Changing a minibinder against a DUF4232 domain-containing protein

The target is a DUF4232 domain-containing protein from Actinomycetes.

Target sequence: MTADLQVSVTPDQGSAGHIGYLIGFTNTGQQSCSMFGYPGVSVVGGGNGTQIGQAADRHDWAHARVVVAPGATVTAGLLAVNIGDNGGPLADLCKVVDADGYRIYPPGNTAAAYVPQRNMKACSSDTHWLQVYPVTSRPLGH

Starting binder sequence: DIDEAIEEYARRNRISSEQKAELKLLARMYGLTEEEREEFRRAGVTPDTSLLERILERMRERFSQ

Predicted structure:
């Protein structure tokens, strides 16, 4: 299933201390598939796919099974602390380092997709700074 | 404008940065009803500190399986 999905991460809106992102899963295959629950979301760096810091926590929220027809996109929300260059609201609890992008497991999948991000920063420390929501069928911009 | 209403609601009701970002994200993913939009507009004028919790629970109920 992961091989038949295109994964995207786009910034949405946020606040001074937090940024929202939309994770999109587009079915590029020729058969419908279904998803249920949370994607796995982590950040990687070092040019070699090494995980940086803590994976996103699963925010307790409503779950629904979604069917993804060929060409359709479903989304999951990602909420990040706006760490900036110095940790933002987390201050020195967040050891900020450069990162390469997201490693994302579609719900119920053991194979990950990589989503590169230019100029990305991440917390390398044990502090949790990412939360992910379950997938939903509500289309972006529609 | 609902984005402007959410900003004013957050200011008047001292909603945290995390709560404001969560509200915007969930509104994008699940939508707000016209009634909910109007409730946020009113709460930007006359504070209603429990409104966010009530609206999040309605969203959760609408999309539960």
């Amino acid at each position: 299933m992961t091989a038949d999905l295109q994964v995207s991460v786009t910034p949405d809106q946020g606040s001074a201390g937090h940024i929202g992102y939309l994770i999109g899963f587009t079915n590029t295959g020729q058969q419908s598939c279904s998803m249920f629950g949370y994607p796995g979301v982590s950040v990687v760096g070092g040019g070699n796919g090494t995980q940086i810091g803590q994976a996103a926590d699963r925010h307790d929220w409503a779950h629904a099974r979604v069917v993804v027809a060929p060409g359709a996109t479903v989304t999951a929300g990602l909420l990040a602390v706006n760490i900036g260059d110095n940790g933002g609201p987390l201050a020195d609890l967040c050891k900020v380092v450069d990162a390469d992008g997201y490693r994302i497991y579609p719900p119920g999948n053991t194979a990950a997709a990589y989503v590169p991000q230019r100029n990305m920063k991440a917390c390398s420390s044990d502090t949790h700074w990412l939360q992910v929501y379950p997938v939903t069928s509500r289309p972006l911009g529609h | 404008d609902i984005d402007e209403a959410i900003e004013e609601y957050a200011r008047r009701n001292r909603i945290s940065s995390e709560q404001k970002a969560e509200l915007k994200l969930l509104a994008r993913m699940y939508g707000l009803t016209e009634e909910e939009r109007e409730e946020f507009r009113r709460a930007g004028v006359t504070p209603d500190t429990s409104l966010l919790e009530r609206i999040l629970e309605r969203m959760r109920e609408r999309f539960s399986q």

All structures and binding outcomes here are computed predictions, with no measured affinities behind them.

1. Q: What does serine in place of Ala21, in the binder's second helix, do? A: It is predicted to diminish binding. Ala21 rests against the target's Gly14 and His18, whereas the variant cannot be placed on the target with confidence. This spot probably suits a methyl group better than a hydroxyl. The starting design remains the incumbent, the best so far.

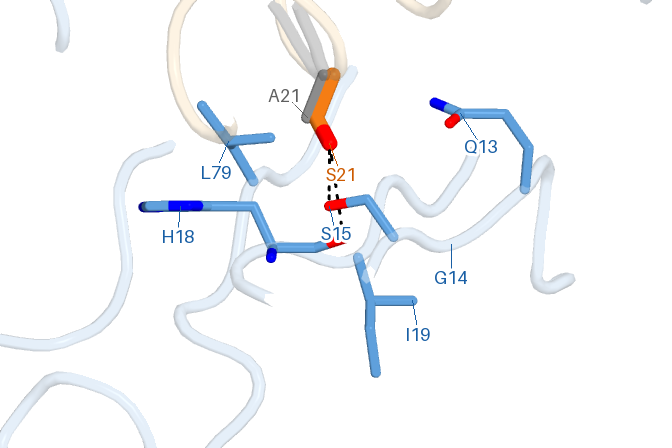
Serine in place of binder Ala21 near target Gly14, Ser15 and His18, with the old side chain gray, the new one orange and target residues blue. Here and below, any dashes link polar atoms that lie close in one sampled model; the text follows the consensus of the predictions, so the two can differ.

2. Q: How does the binder fare with glutamate in place of Asp3, lysine in place of Leu26 and glutamine in place of Arg28? A: Predicted affinity is lower, and no reliable pose emerges. In the incumbent, Asp3 hydrogen-bonds to target Gln13, Leu26 lies against target Trp61 and Tyr133, and Arg28 forms a salt bridge with target Asp12. Burying a charge or losing the bridge could each hurt, but their effects cannot be separated.

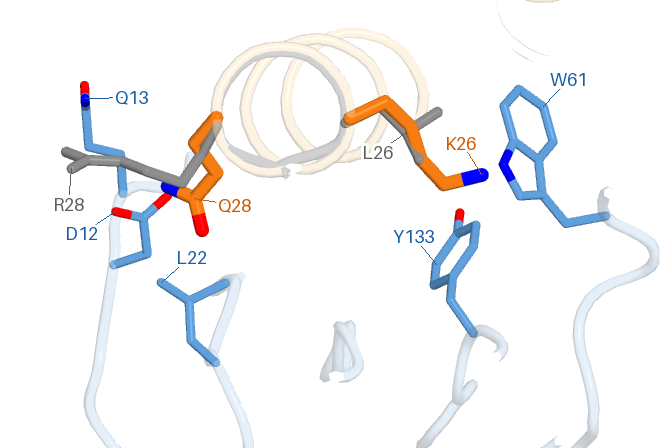
Glutamine in place of binder Arg28 and lysine in place of Leu26, laid onto the earlier pose near target Asp12, Trp61 and Tyr133.

3. Q: What about phenylalanine in place of Asp3, in the binder's first helix? A: The modelled interface improves. A hydrogen bond to target Gln13 gives way to packing against it. Elsewhere, binder Leu25 reaches target Leu79, while binder Tyr30 and Phe63 engage target Leu140. The ring may shield Gln13 without the cost of stripping water from a carboxylate. This variant becomes the incumbent.

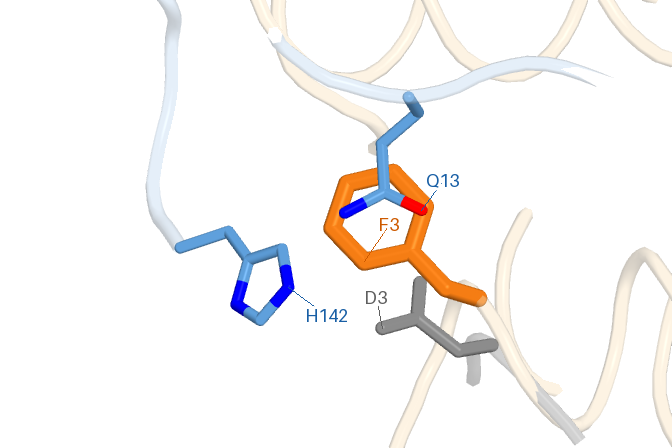
Phenylalanine in place of binder Asp3, with target Gln13 and His142.

4. Q: What follows from asparagine in place of Phe3, glutamate in place of Leu56 and tyrosine in place of Arg62 on the binder? A: The modelled interface deteriorates sharply, leaving no trustworthy pose. The original residues pack against target Gln13, Trp61 and Leu140, respectively. Exchanging two nonpolar side chains for polar ones is a plausible cause, though no single change can be blamed.

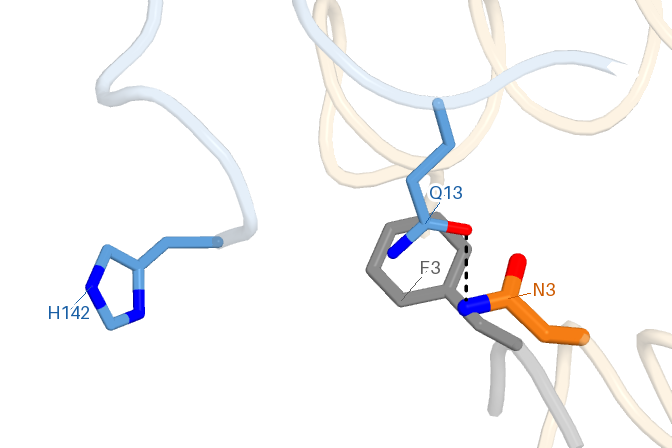
Asparagine in place of binder Phe3, with target Gln13 and His142.

5. Q: With Phe3 present, how does serine in place of binder Ala21 fare? A: It is a poorer predicted binder. Ser21 hydrogen-bonds to target Ser15 and the backbone of His18, but binder Ser17, Lys20 and Lys24 lose contacts with target Gly14 and Ser15. The hydroxyl seems to gain its bonds at its neighbours' expense, so alanine stays.

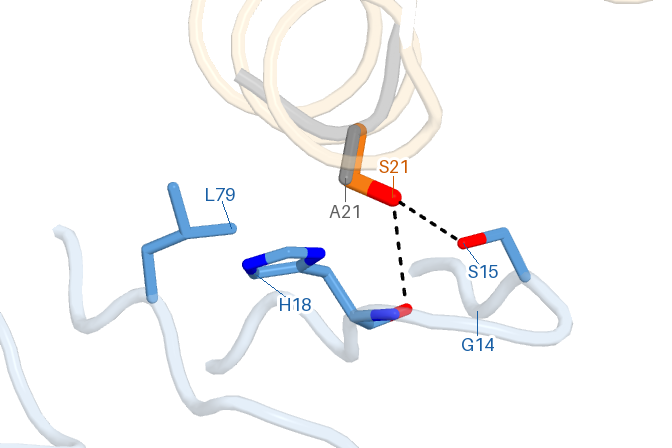
Serine in place of binder Ala21, with target Gly14, Ser15 and His18.

6. Q: Suppose the binder takes proline in place of Met29, leucine in place of Phe63 and alanine in place of Ser64? A: Predicted affinity is much lower, with no dependable pose. Met29 normally covers target Ala76, Gly77 and Tyr133, Phe63 meets target Leu140, and Ser64 only grazes the target. Proline lacks the amide hydrogen a helix needs, making it the likeliest culprit, though it is not tested alone.

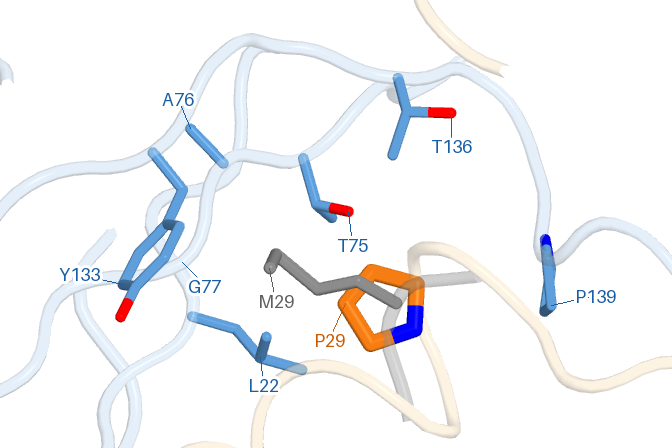
Proline in place of binder Met29, near target Ala76, Gly77 and Tyr133.

7. Q: What is the effect of aspartate in place of Arg60, in the binder's fourth helix? A: The change is predicted to diminish binding. Arginine lies against target Trp61 and hydrogen-bonds to the backbone of target Asp60. Aspartate still touches Trp61 but bonds to the backbone of target Ala62 instead, and the binder's contacts with Leu140 disappear. A negative charge probably sits poorly beside this loop's own aspartate.

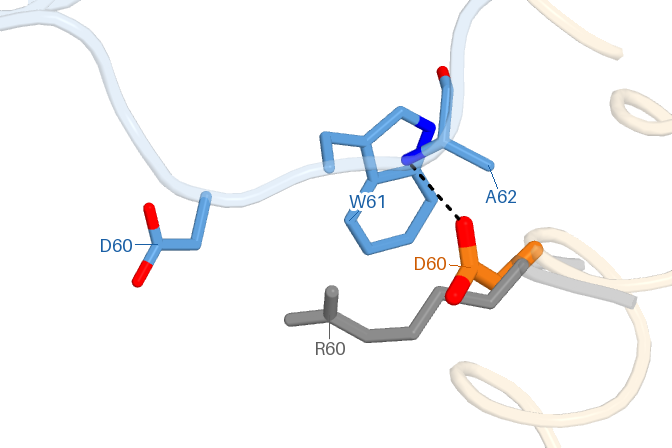
Aspartate in place of binder Arg60, with target Asp60, Trp61 and Ala62.

8. Q: And arginine in place of Tyr30, in the binder's second helix? A: The modelled interface deteriorates. Tyrosine packs against target Trp61 and Thr136, hydrogen-bonds to Trp61, and makes a backbone bond with target Leu140. Arginine engages only Thr136. The aromatic ring's fit against Trp61 is probably what is missed.

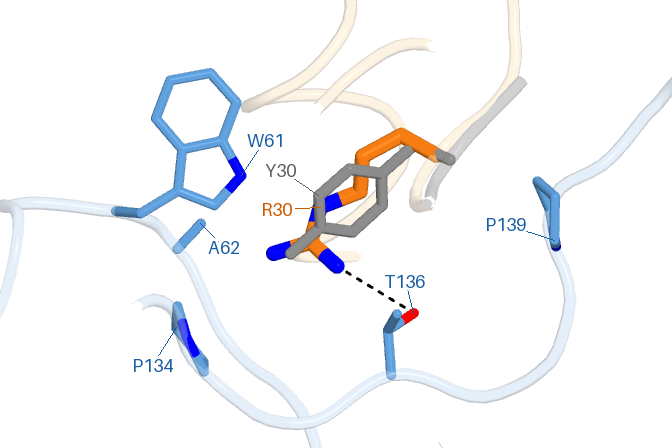
Arginine in place of binder Tyr30, near target Trp61 and Thr136.

9. Q: How does alanine in place of Glu22, in the same binder helix, compare? A: Predicted affinity is about the same. Glutamate hydrogen-bonds to target His59 and Tyr133, while alanine merely brushes target Leu79 and Tyr133. The Leu140 contacts also go, and binder Leu25 picks up target Leu78. Glutamate's bonds may only just repay the cost of leaving water. The incumbent keeps Glu22.

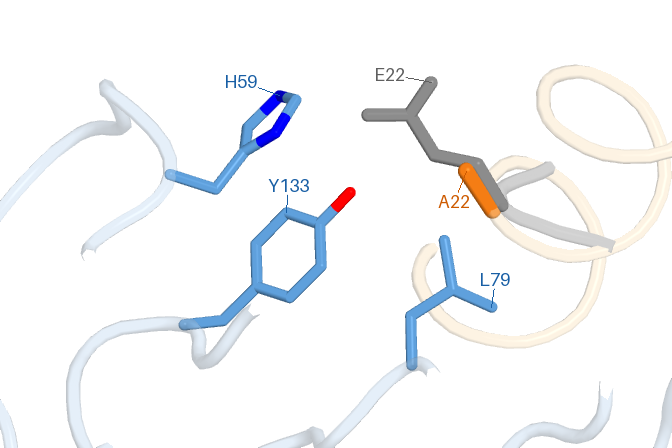
Alanine in place of binder Glu22, with target His59, Leu79 and Tyr133.

10. Q: What happens with phenylalanine in place of Leu25, in the binder's second helix? A: The variant is a far poorer predicted binder. Leucine nestles against target Gly20, Gly77, Leu79 and Tyr133, where the glycines let it come close to the strand backbones. With phenylalanine the pose becomes uncertain, suggesting that a rigid ring does not fit this hollow.

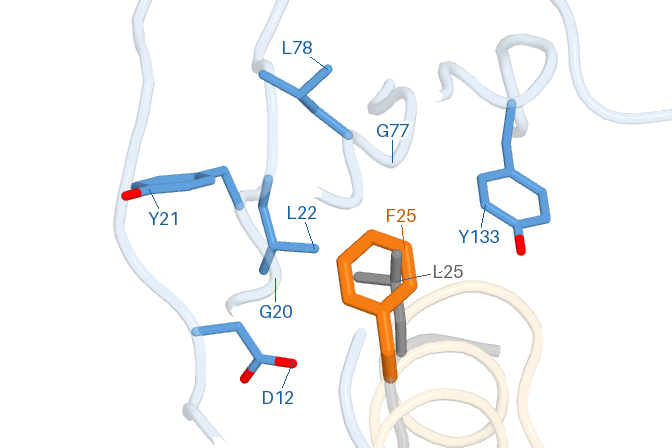
Phenylalanine in place of binder Leu25, near target Gly20, Gly77 and Tyr133.

11. Q: Next door on the binder, what does serine in place of Lys24 do? A: Predicted affinity is lower. Lysine runs along target Gln13 and hydrogen-bonds to the backbone of Gly14, whereas serine scarcely reaches the target. Binder Lys20, Ala21 and Leu25 also lose packing, so the long side chain may help seat the helix on this strand.

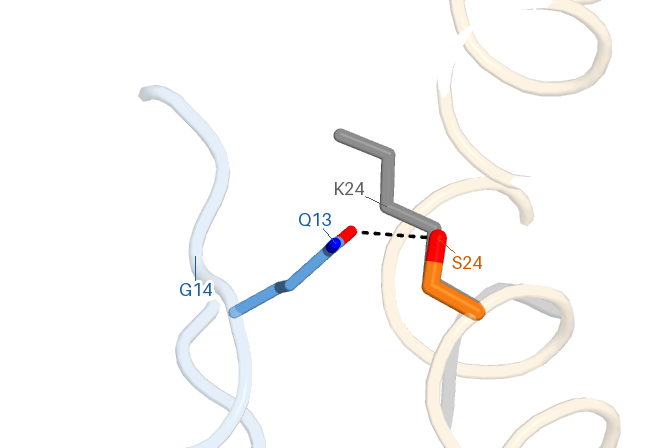
Serine in place of binder Lys24, with target Gln13 and Gly14.

12. Q: How does isoleucine in place of binder Leu25 fare? A: The modelled interface deteriorates greatly. Isoleucine touches target Gly20 and Leu22 but gives up Gly77, Leu79 and Tyr133. It has leucine's size but branches nearer the backbone, so, taken with the phenylalanine result, shape appears to matter here beyond hydrophobicity.

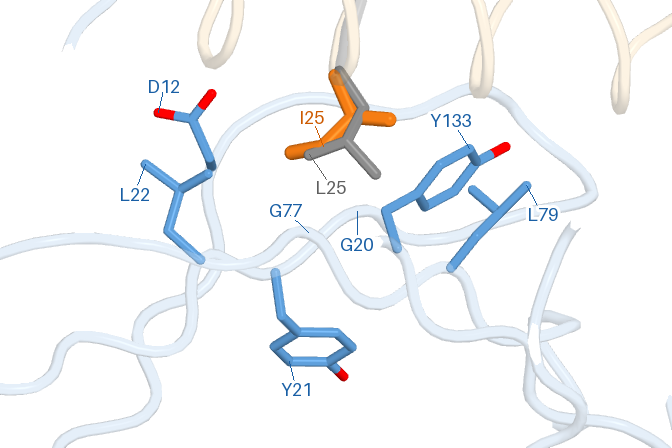
Isoleucine in place of binder Leu25, near target Gly20, Leu22, Gly77 and Tyr133.

13. Q: What comes of lysine in place of Arg28, in the binder's second helix? A: It is predicted to diminish binding. Both residues pack against target Asp12 and Leu22, but only arginine makes the salt bridge to Asp12. Binder contacts with target Leu79 and Leu140 also vanish. Positive charge alone seems insufficient without arginine's reach and forked tip.

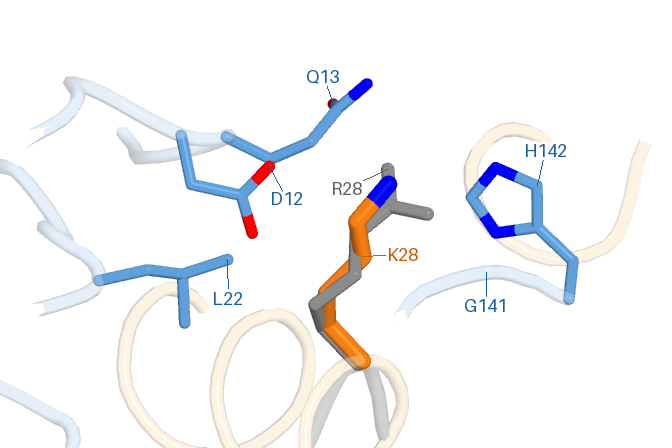
Lysine in place of binder Arg28, with target Asp12 and Leu22.

14. Q: What about alanine in place of Phe63, in the binder's fourth helix? A: The variant is a better predicted binder. The ring's contact with target Leu140 is replaced by alanine packing against target Ala62. A small, helix-favoring residue may settle more easily beside this loop, though the contacts alone do not explain the gain. The incumbent now carries Phe3 and Ala63.

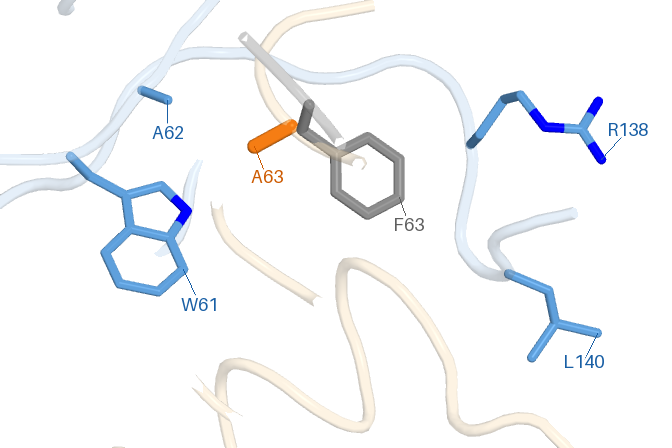
Alanine in place of binder Phe63, with target Trp61, Ala62 and Leu140.

15. Q: How does the binder fare with histidine in place of Met59, tyrosine in place of Arg62 and methionine in place of Ala63? A: Predicted affinity is far lower. His59 still touches target Trp61, position 62 makes no lasting contact either way, and Met63 spreads over target Trp61, Ala62 and His63. However, binder Arg60 loses its bond to the backbone of target Asp60. Crowding or added polarity could be responsible, but the cause is not isolated.

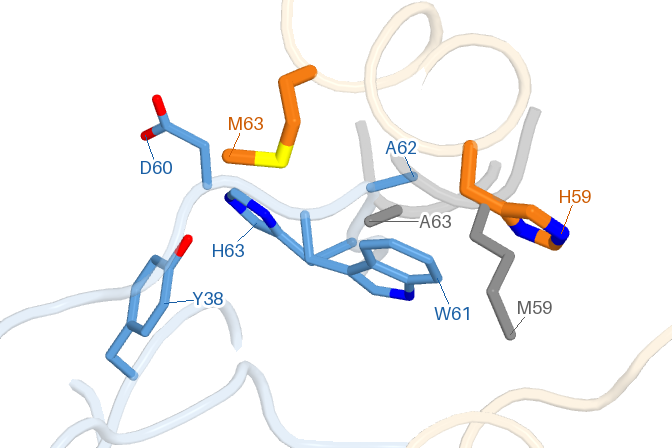
Methionine in place of binder Ala63 and histidine in place of Met59 near target Trp61 and Ala62, with the old binder laid onto the new pose.

16. Q: What does arginine in place of Ser64, near the binder's C terminus, do? A: Predicted binding is essentially unchanged. Serine skims the target loop from Ala62 to Ala64, and arginine packs against Ala62. This peripheral contact apparently adds little, and the incumbent stands.

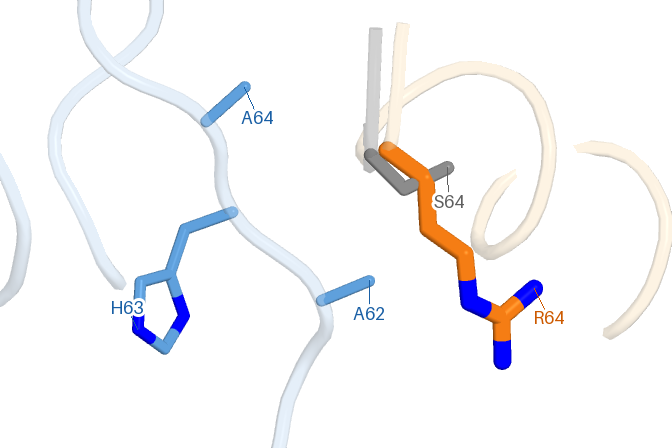
Arginine in place of binder Ser64, with target Ala62, His63 and Ala64.

17. Q: And proline in place of Thr49, in a binder loop? A: The modelled interface holds about level. Neither residue keeps contact with the target, although binder Met29 loses touch with target Ala76. A loop away from the interface can plausibly accommodate proline, but Thr49 is retained.

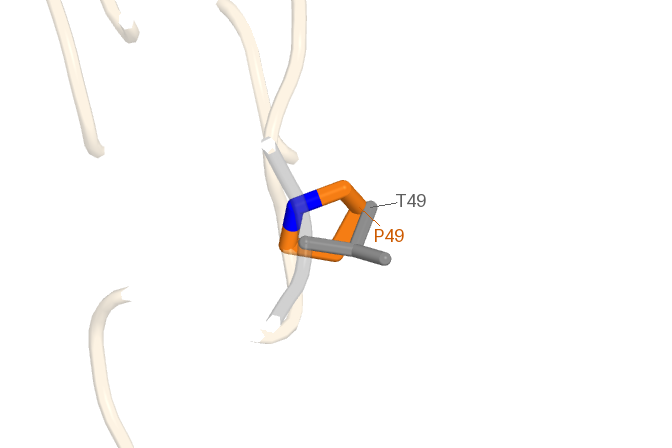
Proline in place of binder Thr49, with no target residue close enough to draw.

18. Q: What follows from leucine in place of Met59, in the binder's fourth helix? A: The change is predicted to boost binding. Both side chains lie against target Trp61. Binder Met29 shifts from target Ala76 to Thr136, while binder Leu25 and Leu56 lose some packing. These contacts do not explain the gain, although the less flexible leucine may cost less to hold still. Leu59 joins the incumbent.

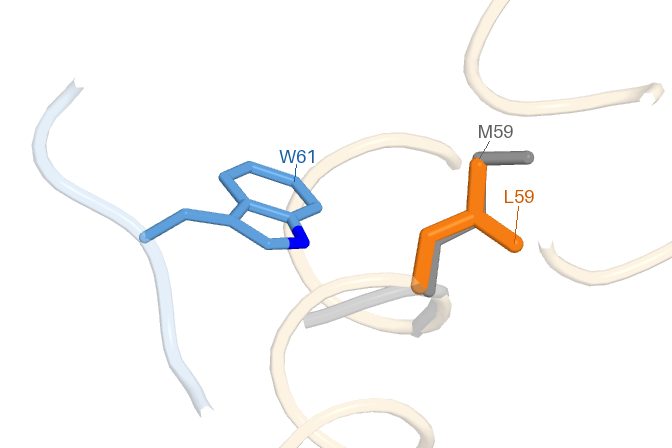
Leucine in place of binder Met59, with target Trp61.

19. Q: What happens with leucine in place of Met29, lysine in place of Leu56 and arginine in place of Ser64 on the binder? A: The modelled interface improves. Leu29 keeps target Gly77 and Thr136 and trades Tyr133 for Thr75. Lys56 packs against target Trp61, which Leu56 now only grazes, and Arg64 meets target Ala62. Arg64 alone made little difference earlier, hinting at the other changes, but neither can be credited individually. All three are kept.

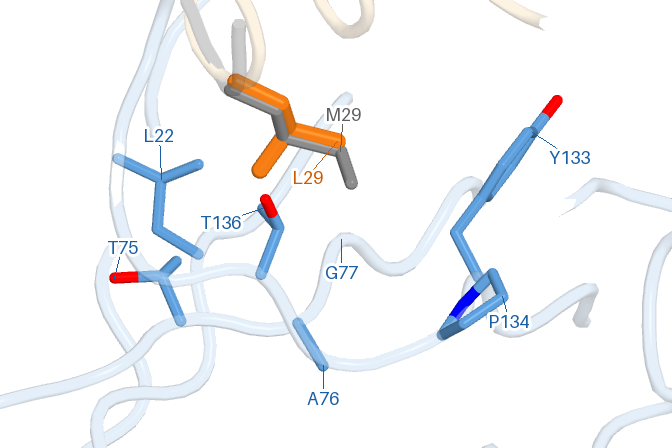
Leucine in place of binder Met29, near target Thr75, Gly77, Tyr133 and Thr136.

This last incumbent is the best design overall, and a far better predicted binder than the start. It carries Phe3, Leu29, Lys56, Leu59, Ala63 and Arg64.

Final binder sequence: DIFEAIEEYARRNRISSEQKAELKLLARLYGLTEEEREEFRRAGVTPDTSLLERIKERLRERARQ

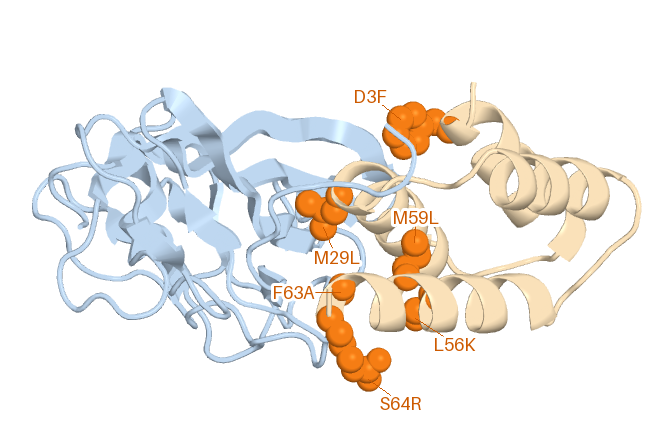
The final complex, with the target pale blue, the binder pale orange and side chains that differ from the start as orange spheres.

The predictions favor a binder whose second helix lies closely along the target's strands. They call for alanine at binder position 21 against target Gly14 and His18, a long lysine at 24 reaching Gly14, and arginine at 28 pairing with Asp12. Leucine at 25, over target Gly77 and Tyr133, is the most shape-sensitive choice tested. Phenylalanine at binder position 3 is preferred to aspartate against target Gln13, and leucine at 29 suits the Thr75, Gly77 and Thr136 patch, though it is tested only in combination.

Around target Trp61, the predictions favor enclosure by binder Leu26, Tyr30, Lys56, Leu59 and Arg60, with a small Ala63 beside target Ala62. Binder positions 22, 49 and 64 tolerate the changes tried, and contact with target Leu140 appears dispensable. On the binder, the models argue against serine at 21 or 24, phenylalanine or isoleucine at 25, lysine at 28, arginine at 30, aspartate at 60 and, less certainly, proline within the second helix.